# Designing a minibinder against a Uma2 family endonuclease

A phenylalanine on one of the target's helices sits in the middle of this binding site, with a leucine and valines along the same stretch and a set of strands alongside. The target is a Uma2 family endonuclease from Aquificota, possibly a single domain of it. The binder is a helical protein of 66 residues. All structures and binding effects here are computational predictions, with no experimental measurements behind them.

Target sequence: MQVKTKLTAEEFFKLYPECSRIELINREVYEMPGQCVNHQRVVGNLYFKLRSFLKEGMGEVLLSPVDVVFDQENVLQPDLVYVSDPSKVEDKVYGVPELVVEVISPQTLVRDFVEKRKLYERFKVKEYWLIFPLEKTMFVYELTENGYELYSYATERGKVKSKILEGFELEVEEVFKELKSLPTP

Starting binder: NIEEEKAKKIVEDAKRAIRELRKEHGNDEKKIRKLVREFLLEIDKYISDTADMKYAVEEIVEEAEQ

Computed backbone of the complex, before any changes:
């Protein structure tokens, strides 16, 4: 659902309580859809692998819901972020994370693959990961001078790699383990 | 203009592929979604304009969800 009123980040936070499931994108408010248990399983599995990889002093990985204030026109809640600079992490994240991860559902595909991708490119987020739970697929995009280019990709089995987290490798099946089949609609 | 035509061609190819998959395998949601994945890669490779990309993704998703 989209609200037509244009807001700055300051106005946005004044109108909406912290941890609300809403985003501000180019000054417009967007409601986030509900997340199913499999979404949480995917995010949790990935978080564990990233948290286990990061050593003291290498920065922090955070889970949604957390507000990330990119600027006065854009406040988003990515499913997972990695922030190397601890001074950016206070009650919210203030500034650009090095890594943003979005877990895709049918309802969010256009927003994540097209709209948010262009936004994260504009802010120079160094890596953008798209995770497709139903397809058991991960795309790892790296930022280049030409925008995002696919750096690593795997479906069902195989490893994905991160360029900015040197040495990080992940068997994609570990992200998708223990997912449950949903009833047929 | 050129990207607009590429987007239209990708959409036509995707719709054809999805319809043929349905003829052979029915509404196998997993297979259809994997096919959509492959066309997202095609869009990614050839389309950079946001409006053309949005058009292509929306059309393919709409077809996939019939």
């Amino acid at each position: 659902m989209q609200v037509k009123t244009k807001l700055t980040a300051e106005e946005f936070f004044k109108l909406y309580p912290e941890c609300s499931r809403i985003e501000l994108i180019n000054r417009e408010v967007y409601e986030m859809p509900g997340q199913c248990v499999n979404h949480q399983r995917v995010v949790g599995n990935l978080y564990f692998k990233l948290r286990s990889f990061l050593k003291e002093g290498m920065g922090e990985v955070l889970l949604s819901p957390v507000d990330v204030v990119f600027d006065q026109e854009n406040v988003l809640q990515p499913d997972l972020v990695y922030v190397s600079d601890p001074s950016k992490v206070e009650d919210k994240v203030y500034g650009v994370p090095e890594l943003v991860v979005e877990v895709i559902s049918p309802q969010t595909l256009v927003r994540d693959f097209v709209e948010k991708r262009k936004l994260y490119e504009r802010f120079k987020v160094k890596e953008y990961w798209l995770i497709f739970p139903l397809e058991k697929t991960m795309f790892v995009y790296e930022l280049t001078e030409n925008g995002y280019e696919l750096y690593s990709y795997a479906t069902e089995r195989g490893k994905v790699k991160s360029k900015i987290l040197e040495g990080f490798e992940l068997e994609v099946e570990e992200v998708f383990k223990e997912l449950k089949s949903l009833p047929t609609p | 203009n050129i990207e607009e035509e590429k987007a239209k061609k990708i959409v036509e190819d995707a719709k054809r592929a999805i319809r043929e998959l349905r003829k052979e395998h029915g509404n196998d949601e997993k297979k259809i979604r994997k096919l959509v994945r492959e066309f997202l890669l095609e869009i990614d490779k050839y389309i950079s304009d946001t409006a053309d990309m949005k058009y292509a993704v929306e059309e393919i998703v709409e077809e996939a969800e019939q």

The binder's helix 2 lies against the target's strands and the adjoining helical face, while its helix 3 runs along target residues L109 to E115. Every residue numbered above 100 belongs to the target, and the rest belong to the binder. Each trial mutates the best design so far and is compared with it.

## The faces of helices 2 and 3

What does D44T do to the starting design?

It is expected to hurt badly. D44, in helix 2, forms a salt bridge with the target's R117 and both hydrogen bonds to and rests against Y141. With threonine, the binder cannot be reliably placed on the target. Threonine has no negative charge, which probably costs it the pairing with arginine. The mutation is dropped.

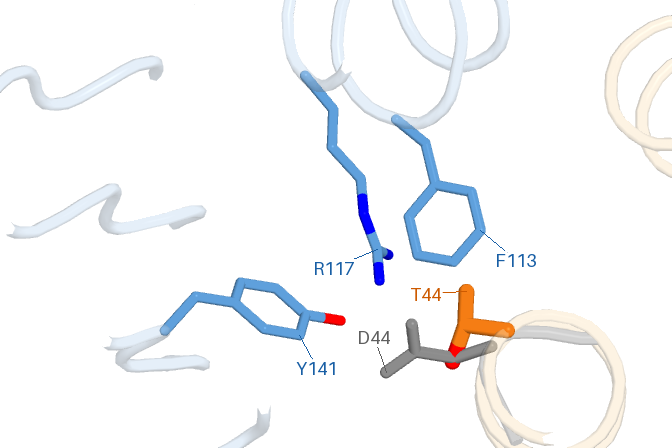
D44T overlaid on the earlier pose near F113, R117 and Y141, with the old side chain gray, the new one orange and target residues blue. Each close-up shows one of several predicted models, with close polar atoms joined by dashes; the discussion ignores those that don't recur across predictions.

How do L41F, V57Q and E58L fare together?

This variant is expected to be a much weaker binder. Originally, L41 in helix 2 leans on the target's F139. In helix 3, V57 nestles among L109, V110, F113 and V114, and E58 lies against V110. The variant has no convincing pose. A polar glutamine seems ill suited to V57's greasy surroundings, but any of the mutations could contribute, and none is kept.

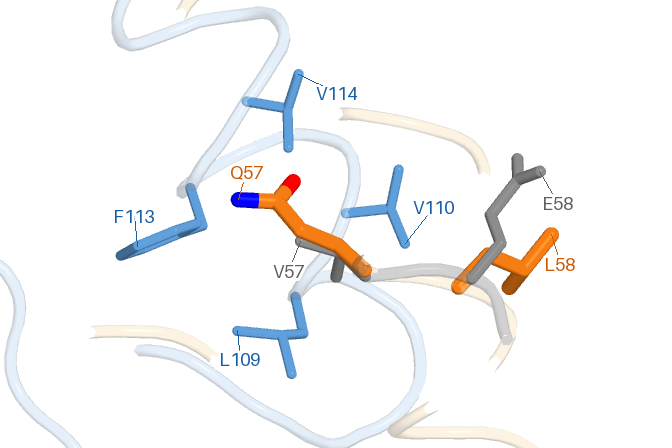
V57Q and E58L overlaid on the earlier pose beside target L109, V110, F113 and V114.

What happens with E65H?

Little change in binding is expected. Position 65, near the end of helix 3, only grazes the target's P106 as either glutamate or histidine, so its chemistry may matter little. The binder's V61 also loses touch with L109. The starting design stays.

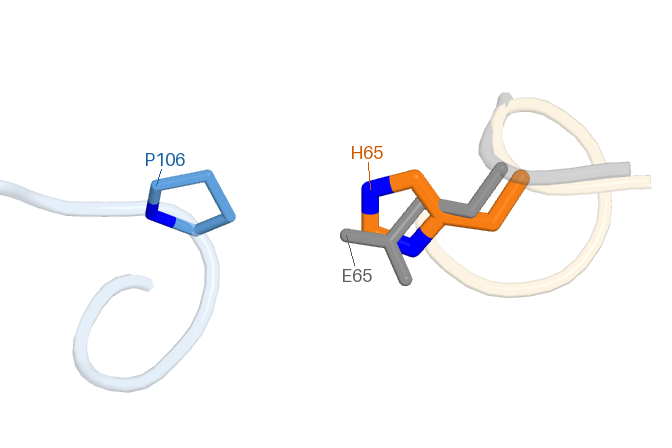
E65H beside target P106.

How does D44V compare with the starting design?

It is expected to hurt. Valine can make neither the salt bridge to the target's R117 nor the hydrogen bond to Y141, and the model finds no dependable placement. As with threonine, the missing carboxylate is the likely cause, though this setback is smaller. D44 is retained.

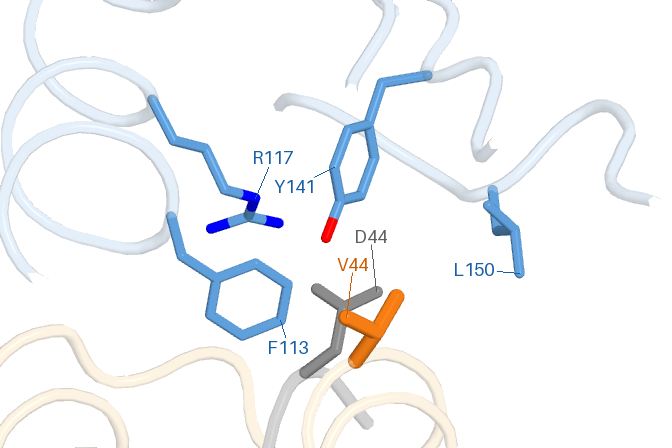
D44V among target F113, R117, Y141 and L150.

What is the effect of K54H?

Binding is expected to stay about level. In helix 3, lysine's salt bridge with the target's E115 gives way to a histidine that hydrogen bonds to E115 and lies against it, V110 and V114. Elsewhere, the backbone hydrogen bond between S48 and K118 disappears, as do the contacts of V57 with L109 and E58 with V110. Gains and losses may cancel, and lysine stays.

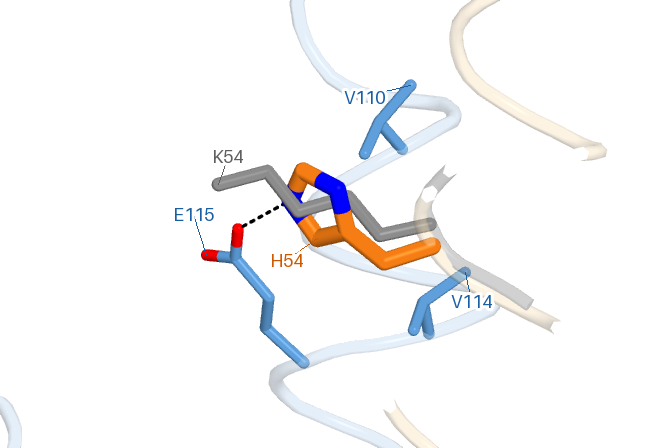
K54H beside target V110, V114 and E115.

## Along helix 2

How does L40I change the prediction?

The variant is expected to be a weaker binder. L40, in helix 2, fits against a hydrophobic patch formed by the target's L109, F113 and F132. Isoleucine is just as large and nonpolar, yet it yields no trustworthy pose. It branches closer to the backbone, which suggests that shape matters here as well as hydrophobicity. Leucine is kept.

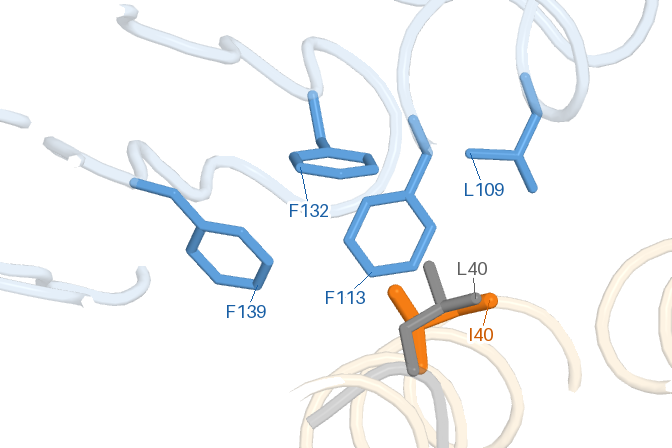
L40I among target L109, F113, F132 and F139.

And L40N, at the same position?

A far weaker binder is expected, and no bound arrangement is well supported. Asparagine branches where leucine does, but it would bring a polar amide against L109, F113 and F132, whose side chains offer poor hydrogen-bonding partners. Together with isoleucine, this points to a need for both the shape and the nonpolar surface of leucine. The mutation is discarded.

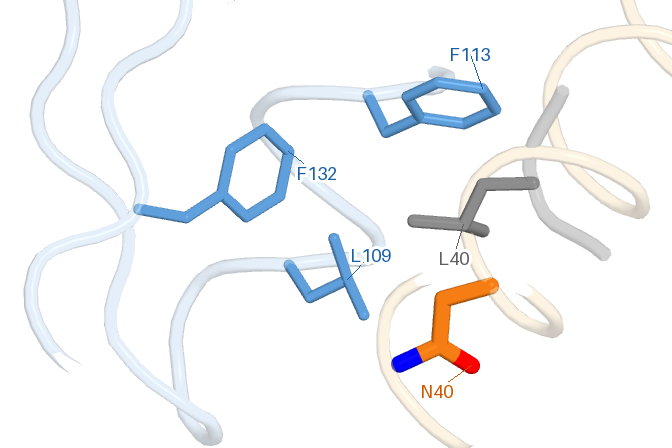
L40N overlaid on the earlier pose near target L109, F113 and F132.

What comes of combining R33L, R37K and L40T?

The combination is expected to hurt severely. All are in helix 2, where R33 lay against the target's P106, L134 and E135, R37 against T137, and L40 against the hydrophobic patch. The variant's position on the target is uncertain. A small, polar threonine at 40 is a plausible culprit, but its effect cannot be separated from those of the arginine replacements. None is carried forward.

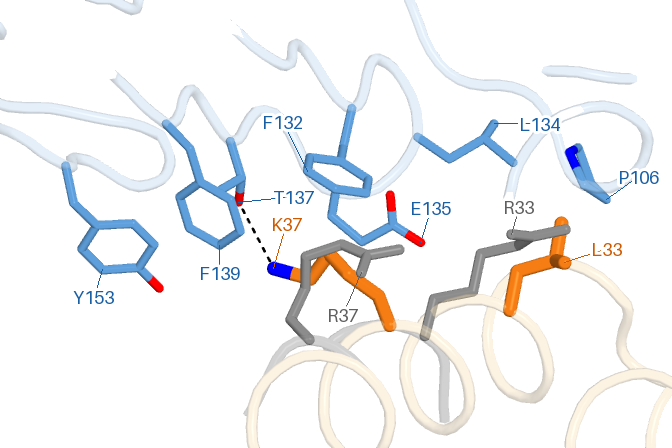
R37K and R33L near target P106, F132, L134, E135, T137, F139 and Y153.

What does V36T do?

It is expected to hurt. V36, in helix 2, makes no consistent contact with the target, so lost contacts do not explain why the variant lacks a reliable pose. Exchanging a methyl for a hydroxyl might disturb the binder's own packing, but that is conjecture. Valine remains.

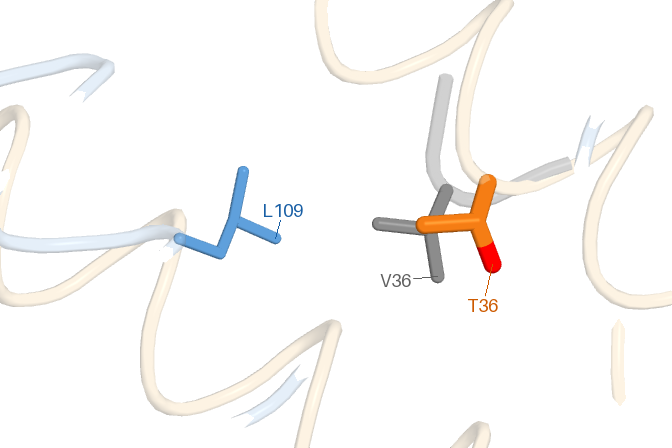
V36T with target L109.

How do R33G, D44N and K54R perform as a set?

They are expected to give a weaker binder, and the model cannot settle on a pose. Glycine removes the side chain that met the target's P106, L134 and E135, and it tends to destabilize helices. Asparagine lacks the charge that paired D44 with R117, while arginine preserves the charge that paired K54 with E115. The result fits the other losses at 44 without isolating D44N, and the set is dropped.

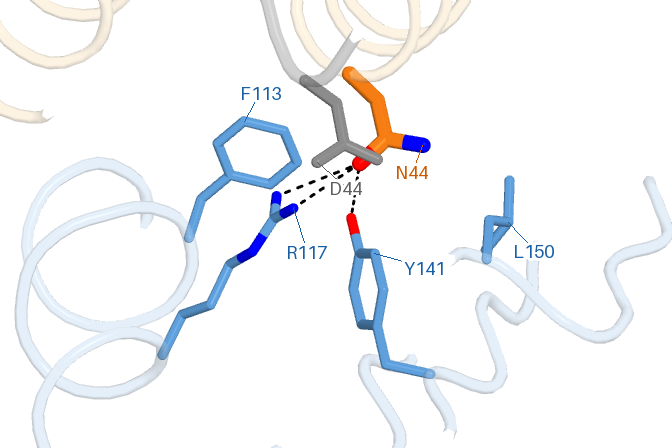
D44N among target F113, R117, Y141 and L150.

## Around the hydrophobic patch

What is the outcome of V61K?

It is expected to help. Position 61, in helix 3, touches the target's L109 as valine and still does as lysine, while L40 loses its contact with L109. The contacts alone do not explain the gain. Lysine may suit an edge position, where its hydrocarbon stem can cover leucine and its charge can stay in water. This variant becomes the best design so far.

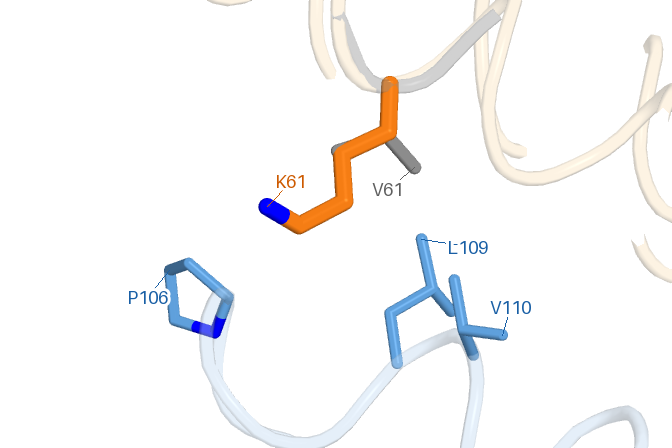
V61K near target P106, L109 and V110.

With K61 in place, what does R37V do?

A stronger binder is expected. In the best design so far, R37 in helix 2 lies against the target's T137 and T155 and hydrogen bonds to both. Valine gives up those bonds and settles against E135 and F139. A compact nonpolar group beside an aromatic ring may be worth more than hydrogen bonds from a flexible arginine, which must compete with water. V37 is carried forward with K61.

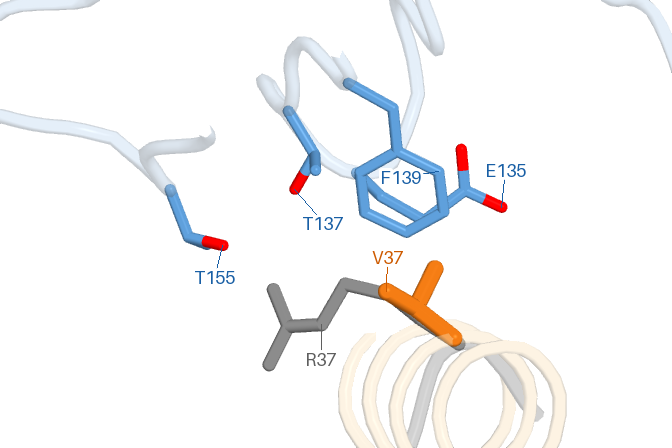
R37V among target E135, T137, F139 and T155.

How does M53F fare?

This mutation is expected to hurt. In helix 3, phenylalanine touches the target's F113 and V114 just as methionine did. However, D44 loses its contact with F113 and its hydrogen bond to Y141, and the backbone hydrogen bond between S48 and K118 goes too. The rigid ring may push neighboring parts of the interface apart where flexible methionine adapts. M53 stays.

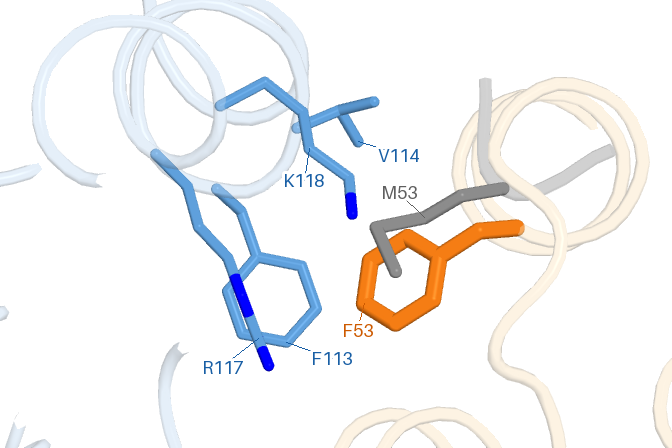
M53F beside target F113, V114, R117 and K118.

What follows from I47L?

Essentially no change in binding is expected. Position 47 lies in the loop between helices 2 and 3, and neither side chain consistently reaches the target. Elsewhere, K61 picks up a contact with P106 and T50 loses one with K118. The best design so far keeps its isoleucine.

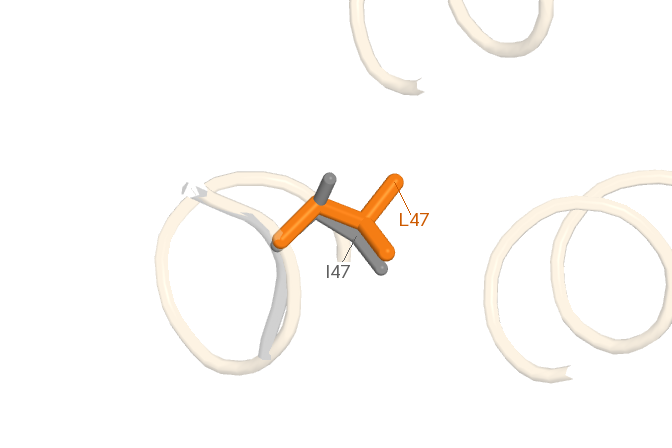
I47L, with no target residue close enough to be drawn.

## The patch and the neighboring target loop

What do L40N, V57D and E58K do together?

They are expected to hurt greatly, and no credible pose emerges. L40 had rested on the target's F113 and F132, V57 on L109, V110, F113 and V114, and E58 on V110. The variant puts an amide and a carboxylate against largely nonpolar surface and reverses the charge at 58. L40N alone was already very damaging in the starting design, so the shares of the other mutations are unknown. All are rejected.

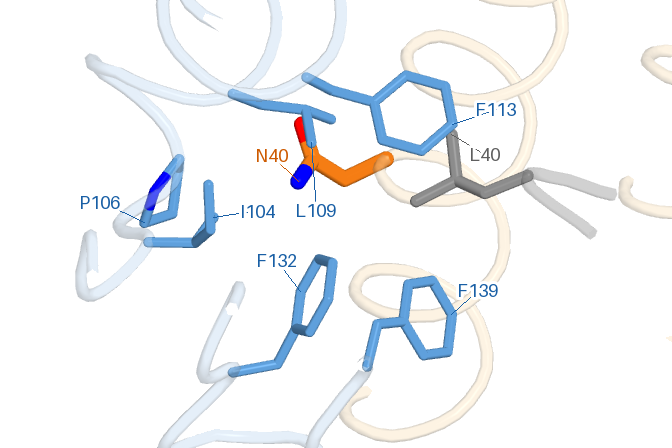
L40N overlaid on the earlier pose among target I104, P106, L109, F113, F132 and F139.

What is the result of K9Q, K30L and D52F?

This variant is expected to be a stronger binder. None of the original residues, in helices 1, 2 and 3 respectively, held a lasting contact with the target, and Q9 and F52 make none either. L30, however, reaches L134 in a target loop. Nearby, R33 gains a contact with P106, K34 with E135, and V37 with F132. The leucine pairing could be seating helix 2 more snugly, but K30L was not tested alone. All three mutations join the best design so far.

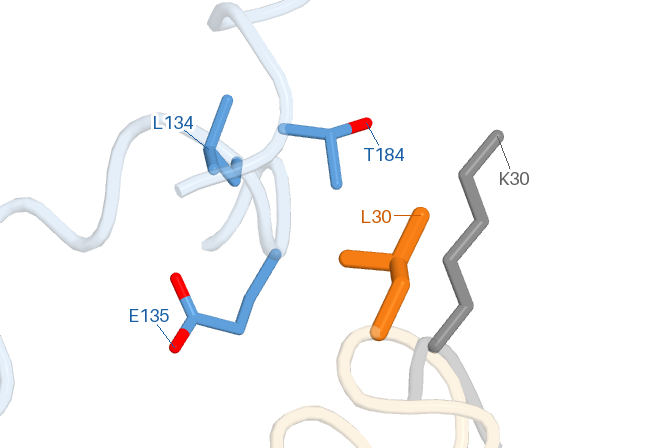
K30L near target L134, E135 and T184.

How do R33E, E58L and E65R affect binding?

Together they are expected to make a much weaker binder. R33 had touched the target's P106 and formed a salt bridge with E135. Glutamate lies against L134 and E135, bringing two negative charges close together. L58 keeps the contact with V110, and R65 loses the slight touch on P106. K61 gains a hydrogen bond to the P106 backbone, while V37 separates from T137 and M53 from R117. Repulsion at 33 is the most evident explanation, though it is not isolated. The set is dropped.

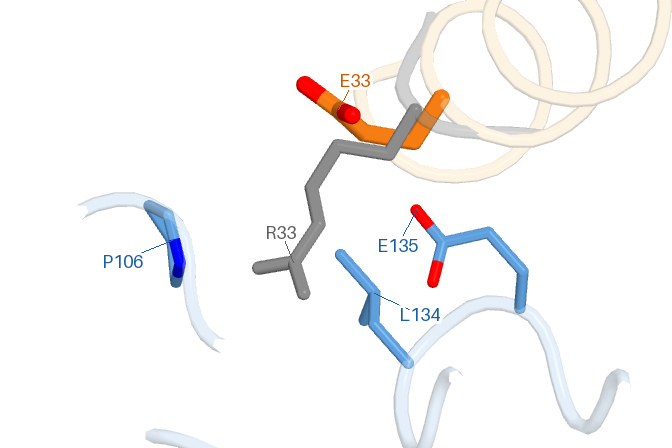
R33E beside target P106, L134 and E135.

What about L40E?

It is expected to hurt badly, and the binder can no longer be placed with any certainty. A carboxylate would replace the leucine against the target's F113 and F132, where it would probably shed water without finding a compensating charge. This agrees with the other substitutions at 40, and leucine stays.

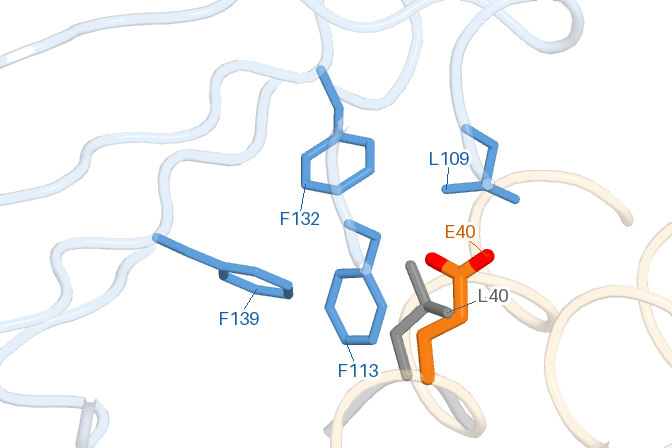
L40E overlaid on the earlier pose among target L109, F113, F132 and F139.

## What the target wants from a binder

The best design overall carries K9Q, K30L, R37V, D52F and V61K. It is expected to be a far stronger binder than the starting design, and its interface is modelled with confidence.

Final binder: NIEEEKAKQIVEDAKRAIRELRKEHGNDELKIRKLVVEFLLEIDKYISDTAFMKYAVEEIKEEAEQ

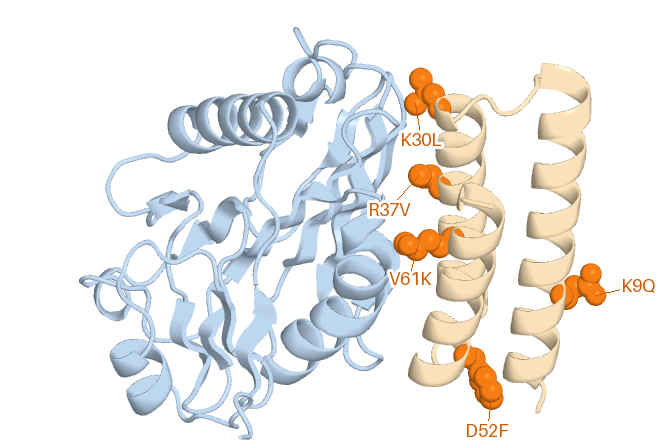
The final complex, with the target pale blue, the binder pale orange and side chains that differ from the start shown as orange spheres.

The predictions favor a well-fitted nonpolar center around the target's F113. The binder supplies leucine at 40 against F113 and F132, flexible methionine at 53 against F113 and V114, and valine at 57 among L109, V110, F113 and V114. V37 and L41 extend this cover onto F139. The evidence is direct for 37, 40 and 53, whereas 41 and 57 were changed only in combinations.

Around that center, the predictions favor complementary charges. Aspartate at 44, paired with the target's R117 and Y141, has the clearest support. R33 pairs with E135, K34 with E156 and K54 with E115, although histidine does about as well at 54. At the edges, lysine is preferred to valine at 61, and leucine at 30 beside L134 is promising, though supported only as part of a set.

The predictions argue against polar, charged or differently branched side chains at 40, removal of the carboxylate at 44, a bulky ring at 53 and threonine at 36. More tentatively, they also disfavor polar residues at 57 and a negative charge at 33, next to the target's E135.